Changing a nanobody against a Providencia helix-turn-helix regulator

The target is a helix-turn-helix transcriptional regulator from Providencia, possibly a single domain of it.

Target sequence: MHIAKKKNIYALLGNHLRKARVSKGLSGNELGSIIHLSQQQVSRYELGINKLSLDKLIEIVIFLDIDINEITKIIAKQVEYEKMS

Starting nanobody, numbered sequentially rather than by an antibody scheme: QVQLVESGGGLVQAGGSLRLSCAASGSILSIKDVGWYRQAPGKQRELVAAITKNGYILYADSVKGRFTLSRDNAKNTVYLQMNSLKPEDTAVYYCNVLRPGKYWGQGTQVTVSS

Modelled complex:
Amino acid sequence: MHIAKKKNIYALLGNHLRKARVSKGLSGNELGSIIHLSQQQVSRYELGINKLSLDKLIEIVIFLDIDINEITKIIAKQVEYEKMS
Amino acid sequence: QVQLVESGGGLVQAGGSLRLSCAASGSILSIKDVGWYRQAPGKQRELVAAITKNGYILYADSVKGRFTLSRDNAKNTVYLQMNSLKPEDTAVYYCNVLRPGKYWGQGTQVTVSS
Repeated sequence: MHIAKKKNIYALLGNHLRKARVSKGLSGNELGSIIHLSQQQVSRYELGINKLSLDKLIEIVIFLDIDINEITKIIAKQVEYEKMS
Repeated sequence: QVQLVESGGGLVQAGGSLRLSCAASGSILSIKDVGWYRQAPGKQRELVAAITKNGYILYADSVKGRFTLSRDNAKNTVYLQMNSLKPEDTAVYYCNVLRPGKYWGQGTQVTVSS
């Protein structure tokens, strides 16, 4: 009996970015130094506590060589979820 | 395992230049995602420059505008041109592939005297 809760899109994106960072063998501090963020900012983005700007998302996607189709899938699922309300 | 060998370090006066090389030894593995790191005495190793397999290059703020990373795919070698060197650039420099489970070589010592 639980109403499905809306997922925080920034948490979903952040988790995907974290997995990509780990697959490149980078610490949060190392990623941050290259994309000009502190280790704490990287952590907050990966947890979805802070909302990632589009410009910063693009930079991270390019640097980590993230498949943009995976980002699109995350967004599409959120769109489908919103339509059910 | 990919073995990467750093070279080109040395002693240079402030304002000087050095060119570091990072070459794969014995393996046919292409150097694709490579990072240059440095570790100064008493400090944690830090990533200062990186190049992706698609040729996208990023620099840490501390070296941006002074260091230039390039890749020669024919020689399977990555270079770090370091210009306008400062005493705070003194460190052991390492290159490594961007993947989990890194193994670190000896590195190459860069010493910048004032």

All structures and effects here are computed, and none has been confirmed by experiment.

Does a candidate with Tyr59Asn and Pro100Ile hold the target more tightly than the starting design? Seemingly not; its predicted grip is far looser. In the binder, Tyr59 of CDR2 only grazes the target's Ile34 and His36, while Pro100 of CDR3 rests on the target's Ser23 and Gly25. The candidate finds no reliable pose. Losing proline's rigid ring may unsettle the loop, but the two changes cannot be separated. The starting nanobody remains the working design.

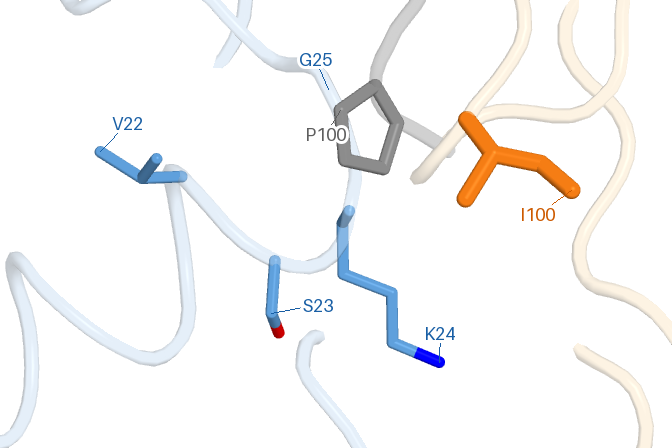
Pro100Ile laid onto the working design's pose near target Ser23 and Gly25, with the old side chain gray, the new one orange and target residues blue. In every panel, a dashed line is a polar contact in that particular model; a bond that most other predictions lack is treated as absent in the text.

Do Leu98Val and Lys102Trp bring about stronger binding? No, predicted binding weakens sharply, and the model cannot place the binder with confidence. In CDR3, Leu98 lies against the target's Lys24 and Phe63, and Lys102 hydrogen-bonds to the backbone of target Gly25. Valine has less reach and tryptophan replaces a flexible amine with a bulky ring, so either could be responsible.

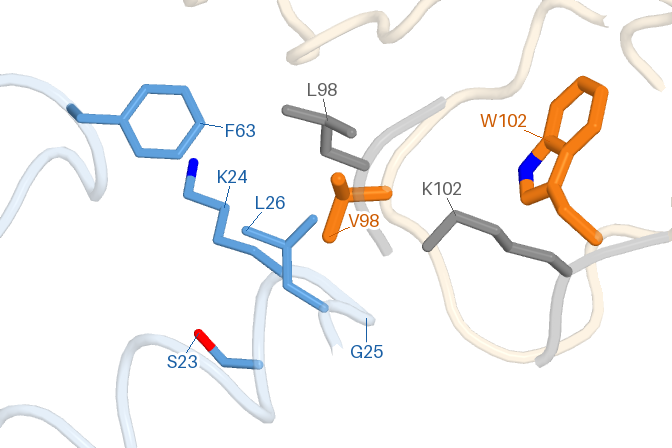
Leu98Val and Lys102Trp laid onto the working design's pose near target Lys24, Gly25 and Phe63.

Were the binder to carry Thr52Tyr, how would it fare? Likely far worse than the working design. Thr52 in CDR2 sits against the target's Phe63, and with tyrosine no dependable pose emerges. A large ring probably lacks room here.

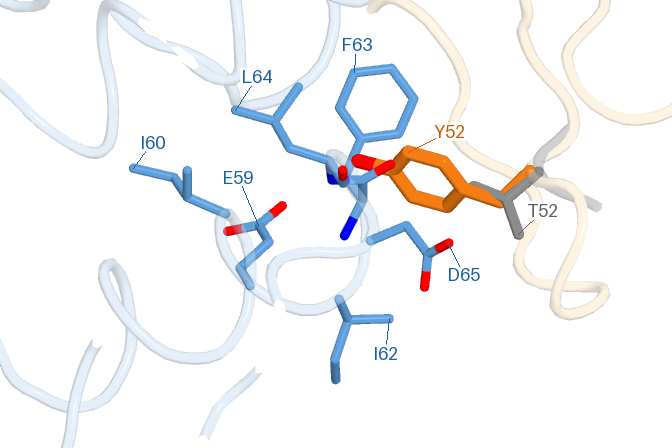
Thr52Tyr laid onto the working design's pose near target Ile62, Phe63 and Asp65.

What is the expected effect of Asp33Tyr with Arg99Gln? They are expected to diminish binding greatly, leaving the pose uncertain. Asp33 in CDR1 forms a salt bridge with the target's Lys24, and Arg99 in CDR3 makes a backbone-to-backbone hydrogen bond with the same lysine. Tyrosine cannot supply the negative charge, a plausible cause, though this pair does not isolate it.

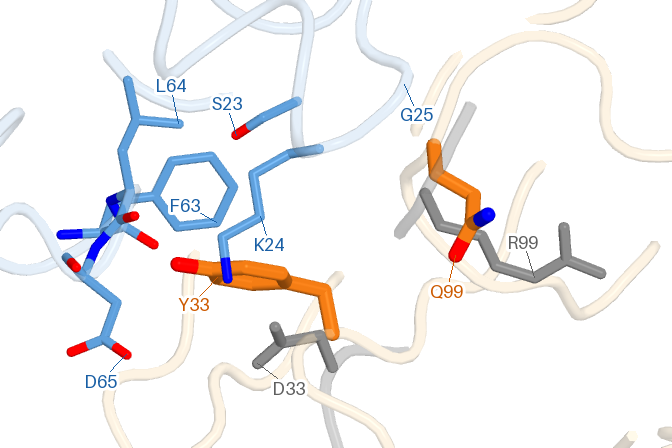
Asp33Tyr and Arg99Gln laid onto the working design's pose near target Lys24 and Phe63.

Does the Ala50Ser candidate hold on more tightly? Seemingly not; its modelled grip loosens greatly, with no clear pose. The methyl group of Ala50 in CDR2 touches the target's Phe63. Serine adds only a hydroxyl, which suggests that this spot tolerates little polarity or extra volume.

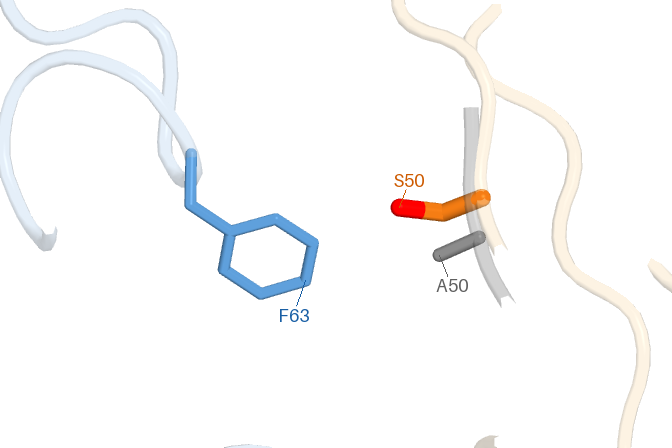
Ala50Ser beside target Phe63.

Do Tyr56Leu and Lys102Thr strengthen binding? No, computed binding is much weaker and the binder's placement is unreliable. Tyr56 in CDR2 leans on the target's Ile62, and leucine gives up its flat ring. Threonine may be too short to keep Lys102's bond to the backbone of target Gly25. Either loss could matter.

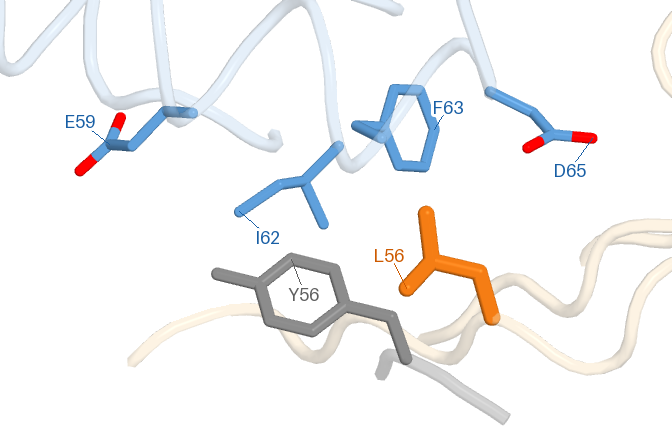
Tyr56Leu near target Ile62 and Phe63.

How would the binder fare with Arg99Asn? Likely far worse, with no trustworthy pose. Arg99 bonds to the target's Lys24 through its backbone, which asparagine also has, so the contacts do not explain the result. Asparagine might favor a different shape for CDR3.

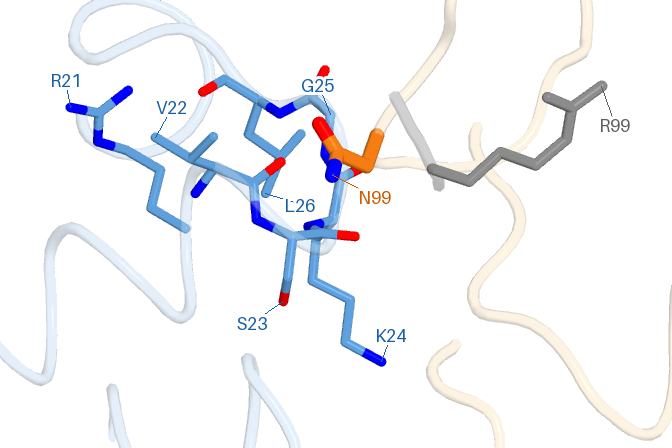
Arg99Asn laid onto the working design's pose near target Ser23, Lys24 and Gly25.

What should we expect from Tyr56Trp? It is expected to diminish binding. Tryptophan still lies against the target's Ile62, as tyrosine does, so no lost contact accounts for the decline. The larger ring may simply fit less well.

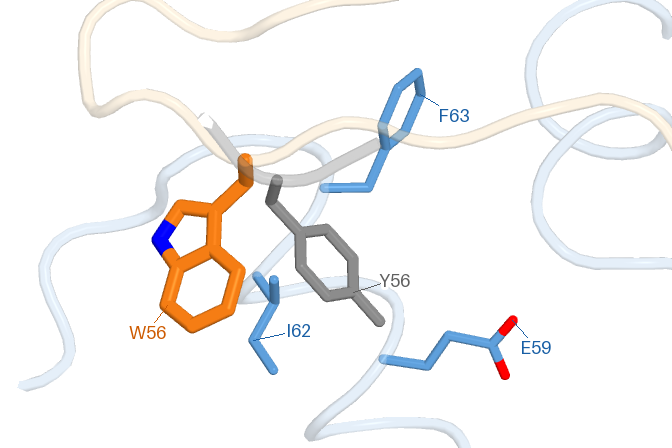
Tyr56Trp near target Glu59, Ile62 and Phe63.

Does Tyr56Phe give a tighter hold? Seemingly not; the predicted grip loosens. Phenylalanine also keeps the contact with target Ile62. It differs from tyrosine only by the hydroxyl, so that group appears useful, although no specific partner for it is evident.

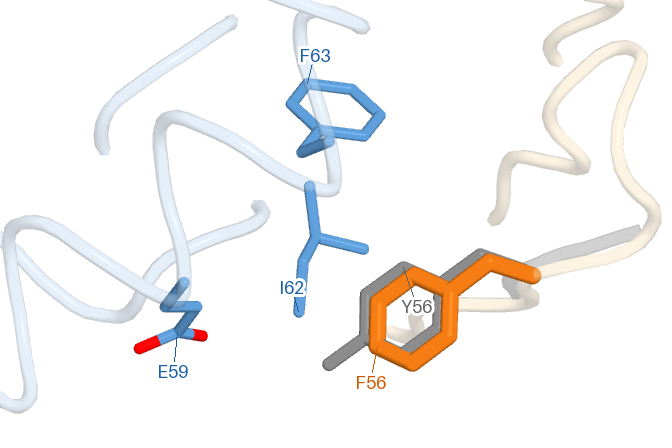
Tyr56Phe near target Glu59, Ile62 and Phe63.

Do Asn54Tyr and Arg99Gln bring about stronger binding? Yes, stronger binding is predicted, and both changes enter the working design. In CDR2, Asn54's hydrogen bond to the target's Asp65 gives way to a tyrosine resting against that residue, perhaps covering more surface. Gln99 preserves the backbone bond to target Lys24. Neither change can claim the gain alone, but since glutamine is tolerated here, Asp33Tyr becomes the likelier culprit in the earlier pairing.

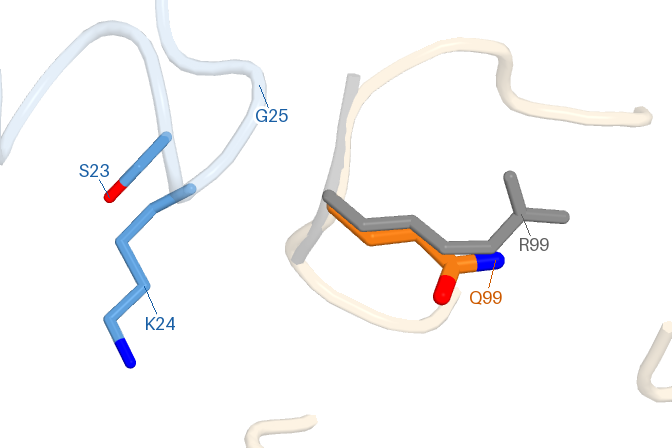
Arg99Gln near target Ser23, Lys24 and Gly25.

Were the binder now to carry Ile57Ala, how would it fare? Likely better than the working design, so the change is kept. Neither side chain at this CDR2 position touches the target steadily. Elsewhere, binder Leu58 loses contact with target Ile34, and binder Leu98 with target Phe63. These losses do not explain a gain, which may come indirectly from how the loop settles.

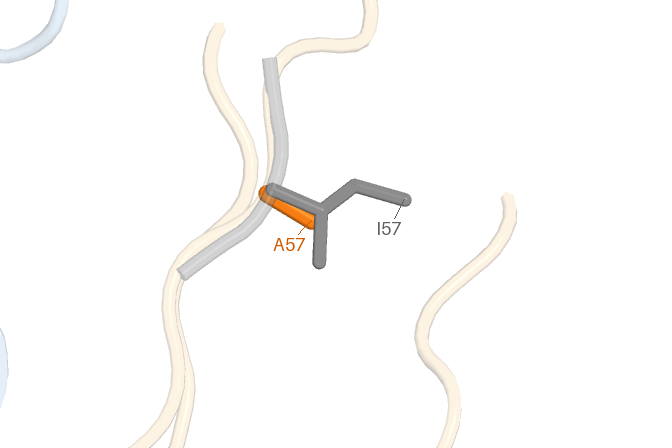
Ile57Ala, with no target residue close enough to be drawn.

What is the expected effect of Tyr59Phe with Leu98Ile? They are expected to diminish binding greatly. Phe59, like the tyrosine, only brushes the target's Ser33, Ile34 and His36. Ile98 leaves target Lys24 for Leu26 and Phe63, while binder Pro100 moves against Lys24 and binder Tyr56 loses the contact it by now has with Phe63. Either this rearrangement or the missing hydroxyl could be costly.

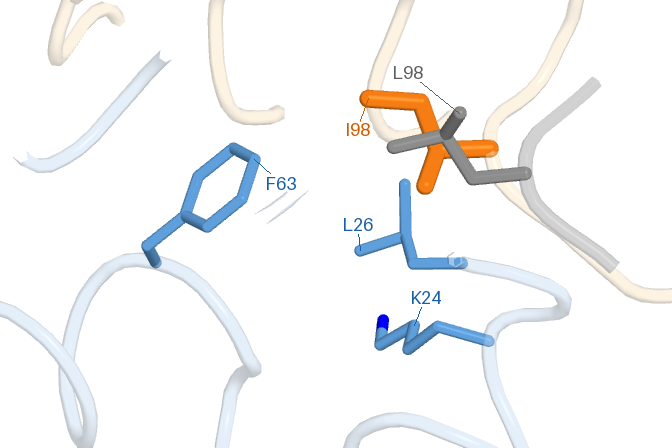
Leu98Ile near target Lys24, Leu26 and Phe63.

Does the Ala50Asp candidate hold on more tightly? Seemingly not; its predicted grip is far weaker, and no convincing pose is found. Aspartate replaces the methyl against the target's Phe63 with a charged group. Burying a charge against a nonpolar ring is generally unfavorable, in keeping with the serine result.

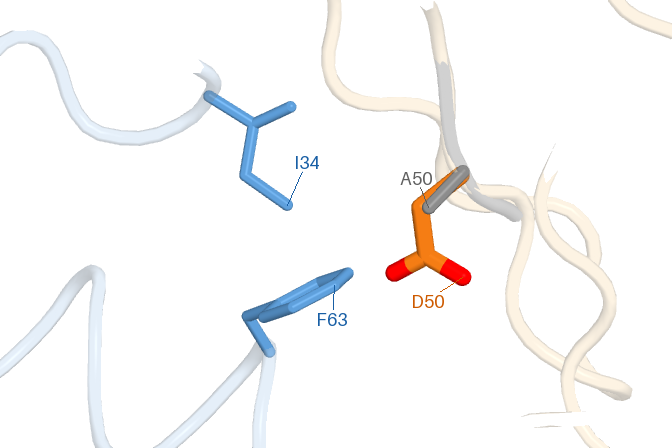
Ala50Asp laid onto the working design's pose near target Ile34 and Phe63.

Do Leu58Phe and Leu98Ile strengthen binding? No, predicted binding roughly matches the working design, and neither change is kept. In CDR2, Leu58 touches the target's Phe63, whereas Phe58 also reaches Ile34, Glu59 and Ile62. Ile98 trades target Lys24 for Leu26; again binder Pro100 picks up Lys24 and binder Tyr56 loses Phe63. The broader ring may offset a cost from Ile98, or both may be neutral, which would put the earlier decline down to Tyr59Phe.

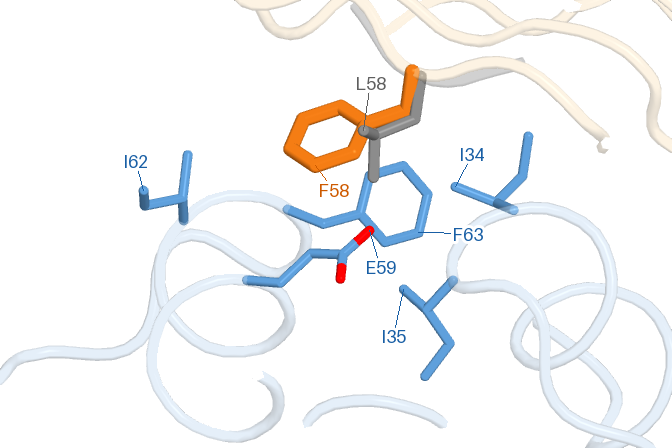
Leu58Phe near target Ile34, Glu59, Ile62 and Phe63.

How would the binder fare with Ala50Met? Likely far worse. Methionine is nonpolar, yet it hardly reaches the target's Phe63, which alanine sits against. Binder Thr52 and Tyr56 also lose Phe63, although Leu58 regains target Ile34. The long side chain apparently disrupts the close fit around that ring, so position 50 seems to demand small size as well.

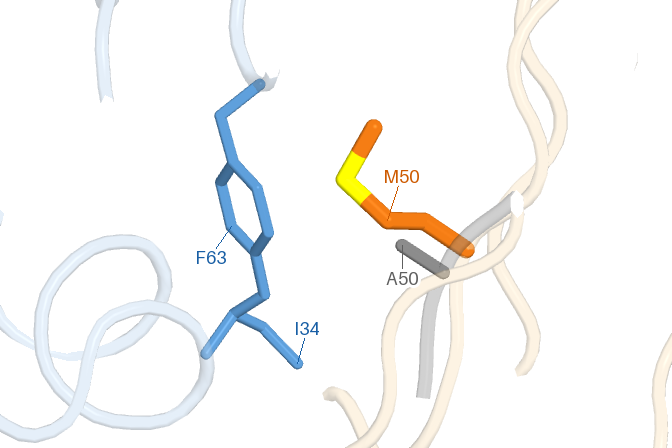
Ala50Met near target Ile34 and Phe63.

What should we expect from Tyr56Glu? It is expected to diminish binding greatly. Glutamate keeps contact with the target's Ile62 but loses Phe63. New contacts of binder Leu58, Ala60 and Leu98, with target Ile34, Ser33 and Phe63 respectively, do not compensate. A negative charge probably suits this nonpolar patch poorly, especially with target Glu59 nearby.

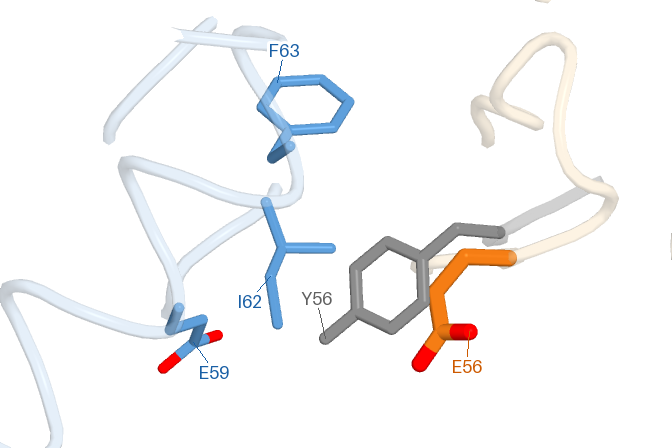
Tyr56Glu near target Glu59, Ile62 and Phe63.

Do Pro100Tyr and Lys102Asn give a tighter hold? Seemingly not; the modelled grip loosens greatly and the pose becomes doubtful. Pro100 rests on the target's Ser23, and Lys102 bonds to the backbone of target Gly25. Proline's stiffness and lysine's reach may both help CDR3 meet this stretch, but neither is tested alone.

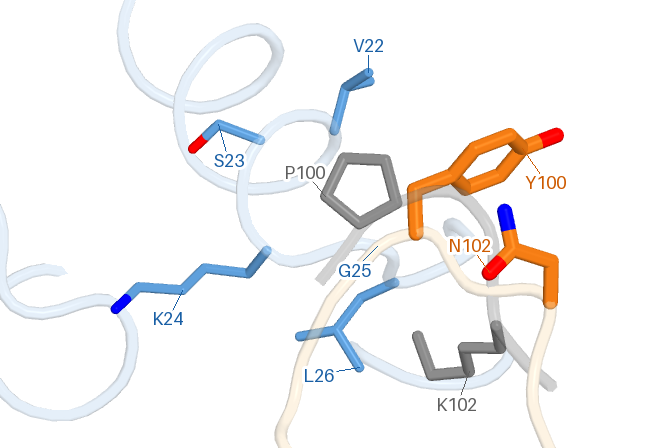
Pro100Tyr and Lys102Asn laid onto the working design's pose near target Ser23, Lys24 and Gly25.

Do Thr52Asn and Gly55Asp bring about stronger binding? Yes, stronger binding is predicted, and both are kept. Asn52 retains threonine's contact with the target's Phe63 and adds hydrogen bonds to the backbone of target Ile62 and Phe63. A compact amide may suit a space where tyrosine seems too large. CDR2 position 55 has no steady target contact before or after. Meanwhile, binder Leu58 and Leu98 regain target Ile34 and Phe63 respectively, and binder Tyr59 gains a backbone hydrogen bond to target His36. The new bonds offer a plausible explanation, but Asp55 may contribute through loop shape.

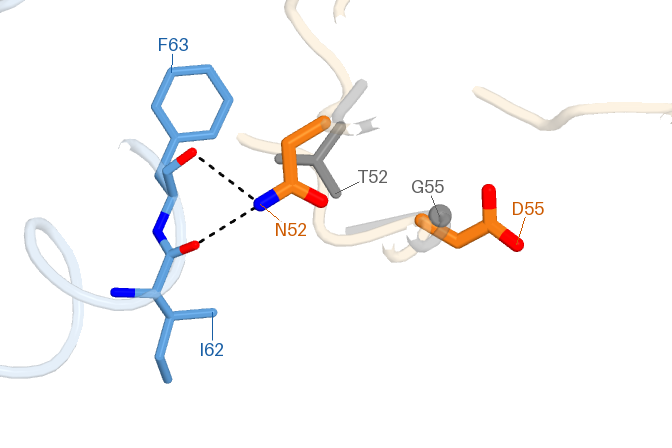
Thr52Asn and Gly55Asp near target Ile62 and Phe63.

This candidate is the best overall. It carries Thr52Asn, Asn54Tyr, Gly55Asp, Ile57Ala and Arg99Gln, has a confidently modelled interface, and is predicted to bind far better than the start.

Final sequence: QVQLVESGGGLVQAGGSLRLSCAASGSILSIKDVGWYRQAPGKQRELVAAINKYDYALYADSVKGRFTLSRDNAKNTVYLQMNSLKPEDTAVYYCNVLQPGKYWGQGTQVTVSS

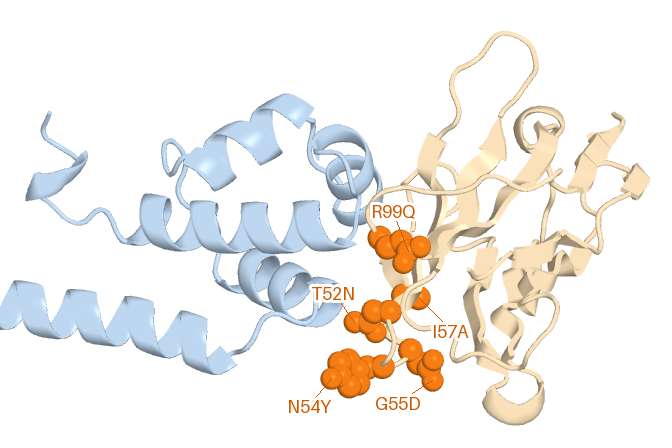
The whole final complex, with the target pale blue, the binder pale orange and side chains that differ from the start as orange spheres.

The predictions favor a close fit around the target's Phe63 and neighboring Ile62. On the binder, that means a tiny nonpolar Ala50, a compact hydrogen-bonding Asn52, tyrosine specifically at 56, and nonpolar side chains at 58 and 98. Binder Lys53 forms a salt bridge with target Asp65, with Tyr54 alongside, and binder Asp33 supplies a negative charge for target Lys24.

The favored design also meets the target's Ser23 to Gly25 stretch with Pro100, Lys102 and the backbone of Gln99. Binder Leu47 covers target Glu30 and Ile34, while binder Tyr59 and Asp61 bond to target His36, though the changes tried do not isolate these contributions. The predictions argue against polarity or bulk at binder position 50, a large ring at 52, replacing Tyr56, and asparagine at 99. On the less direct evidence of paired changes, they also discourage giving up Asp33, Tyr59, Pro100 or Lys102.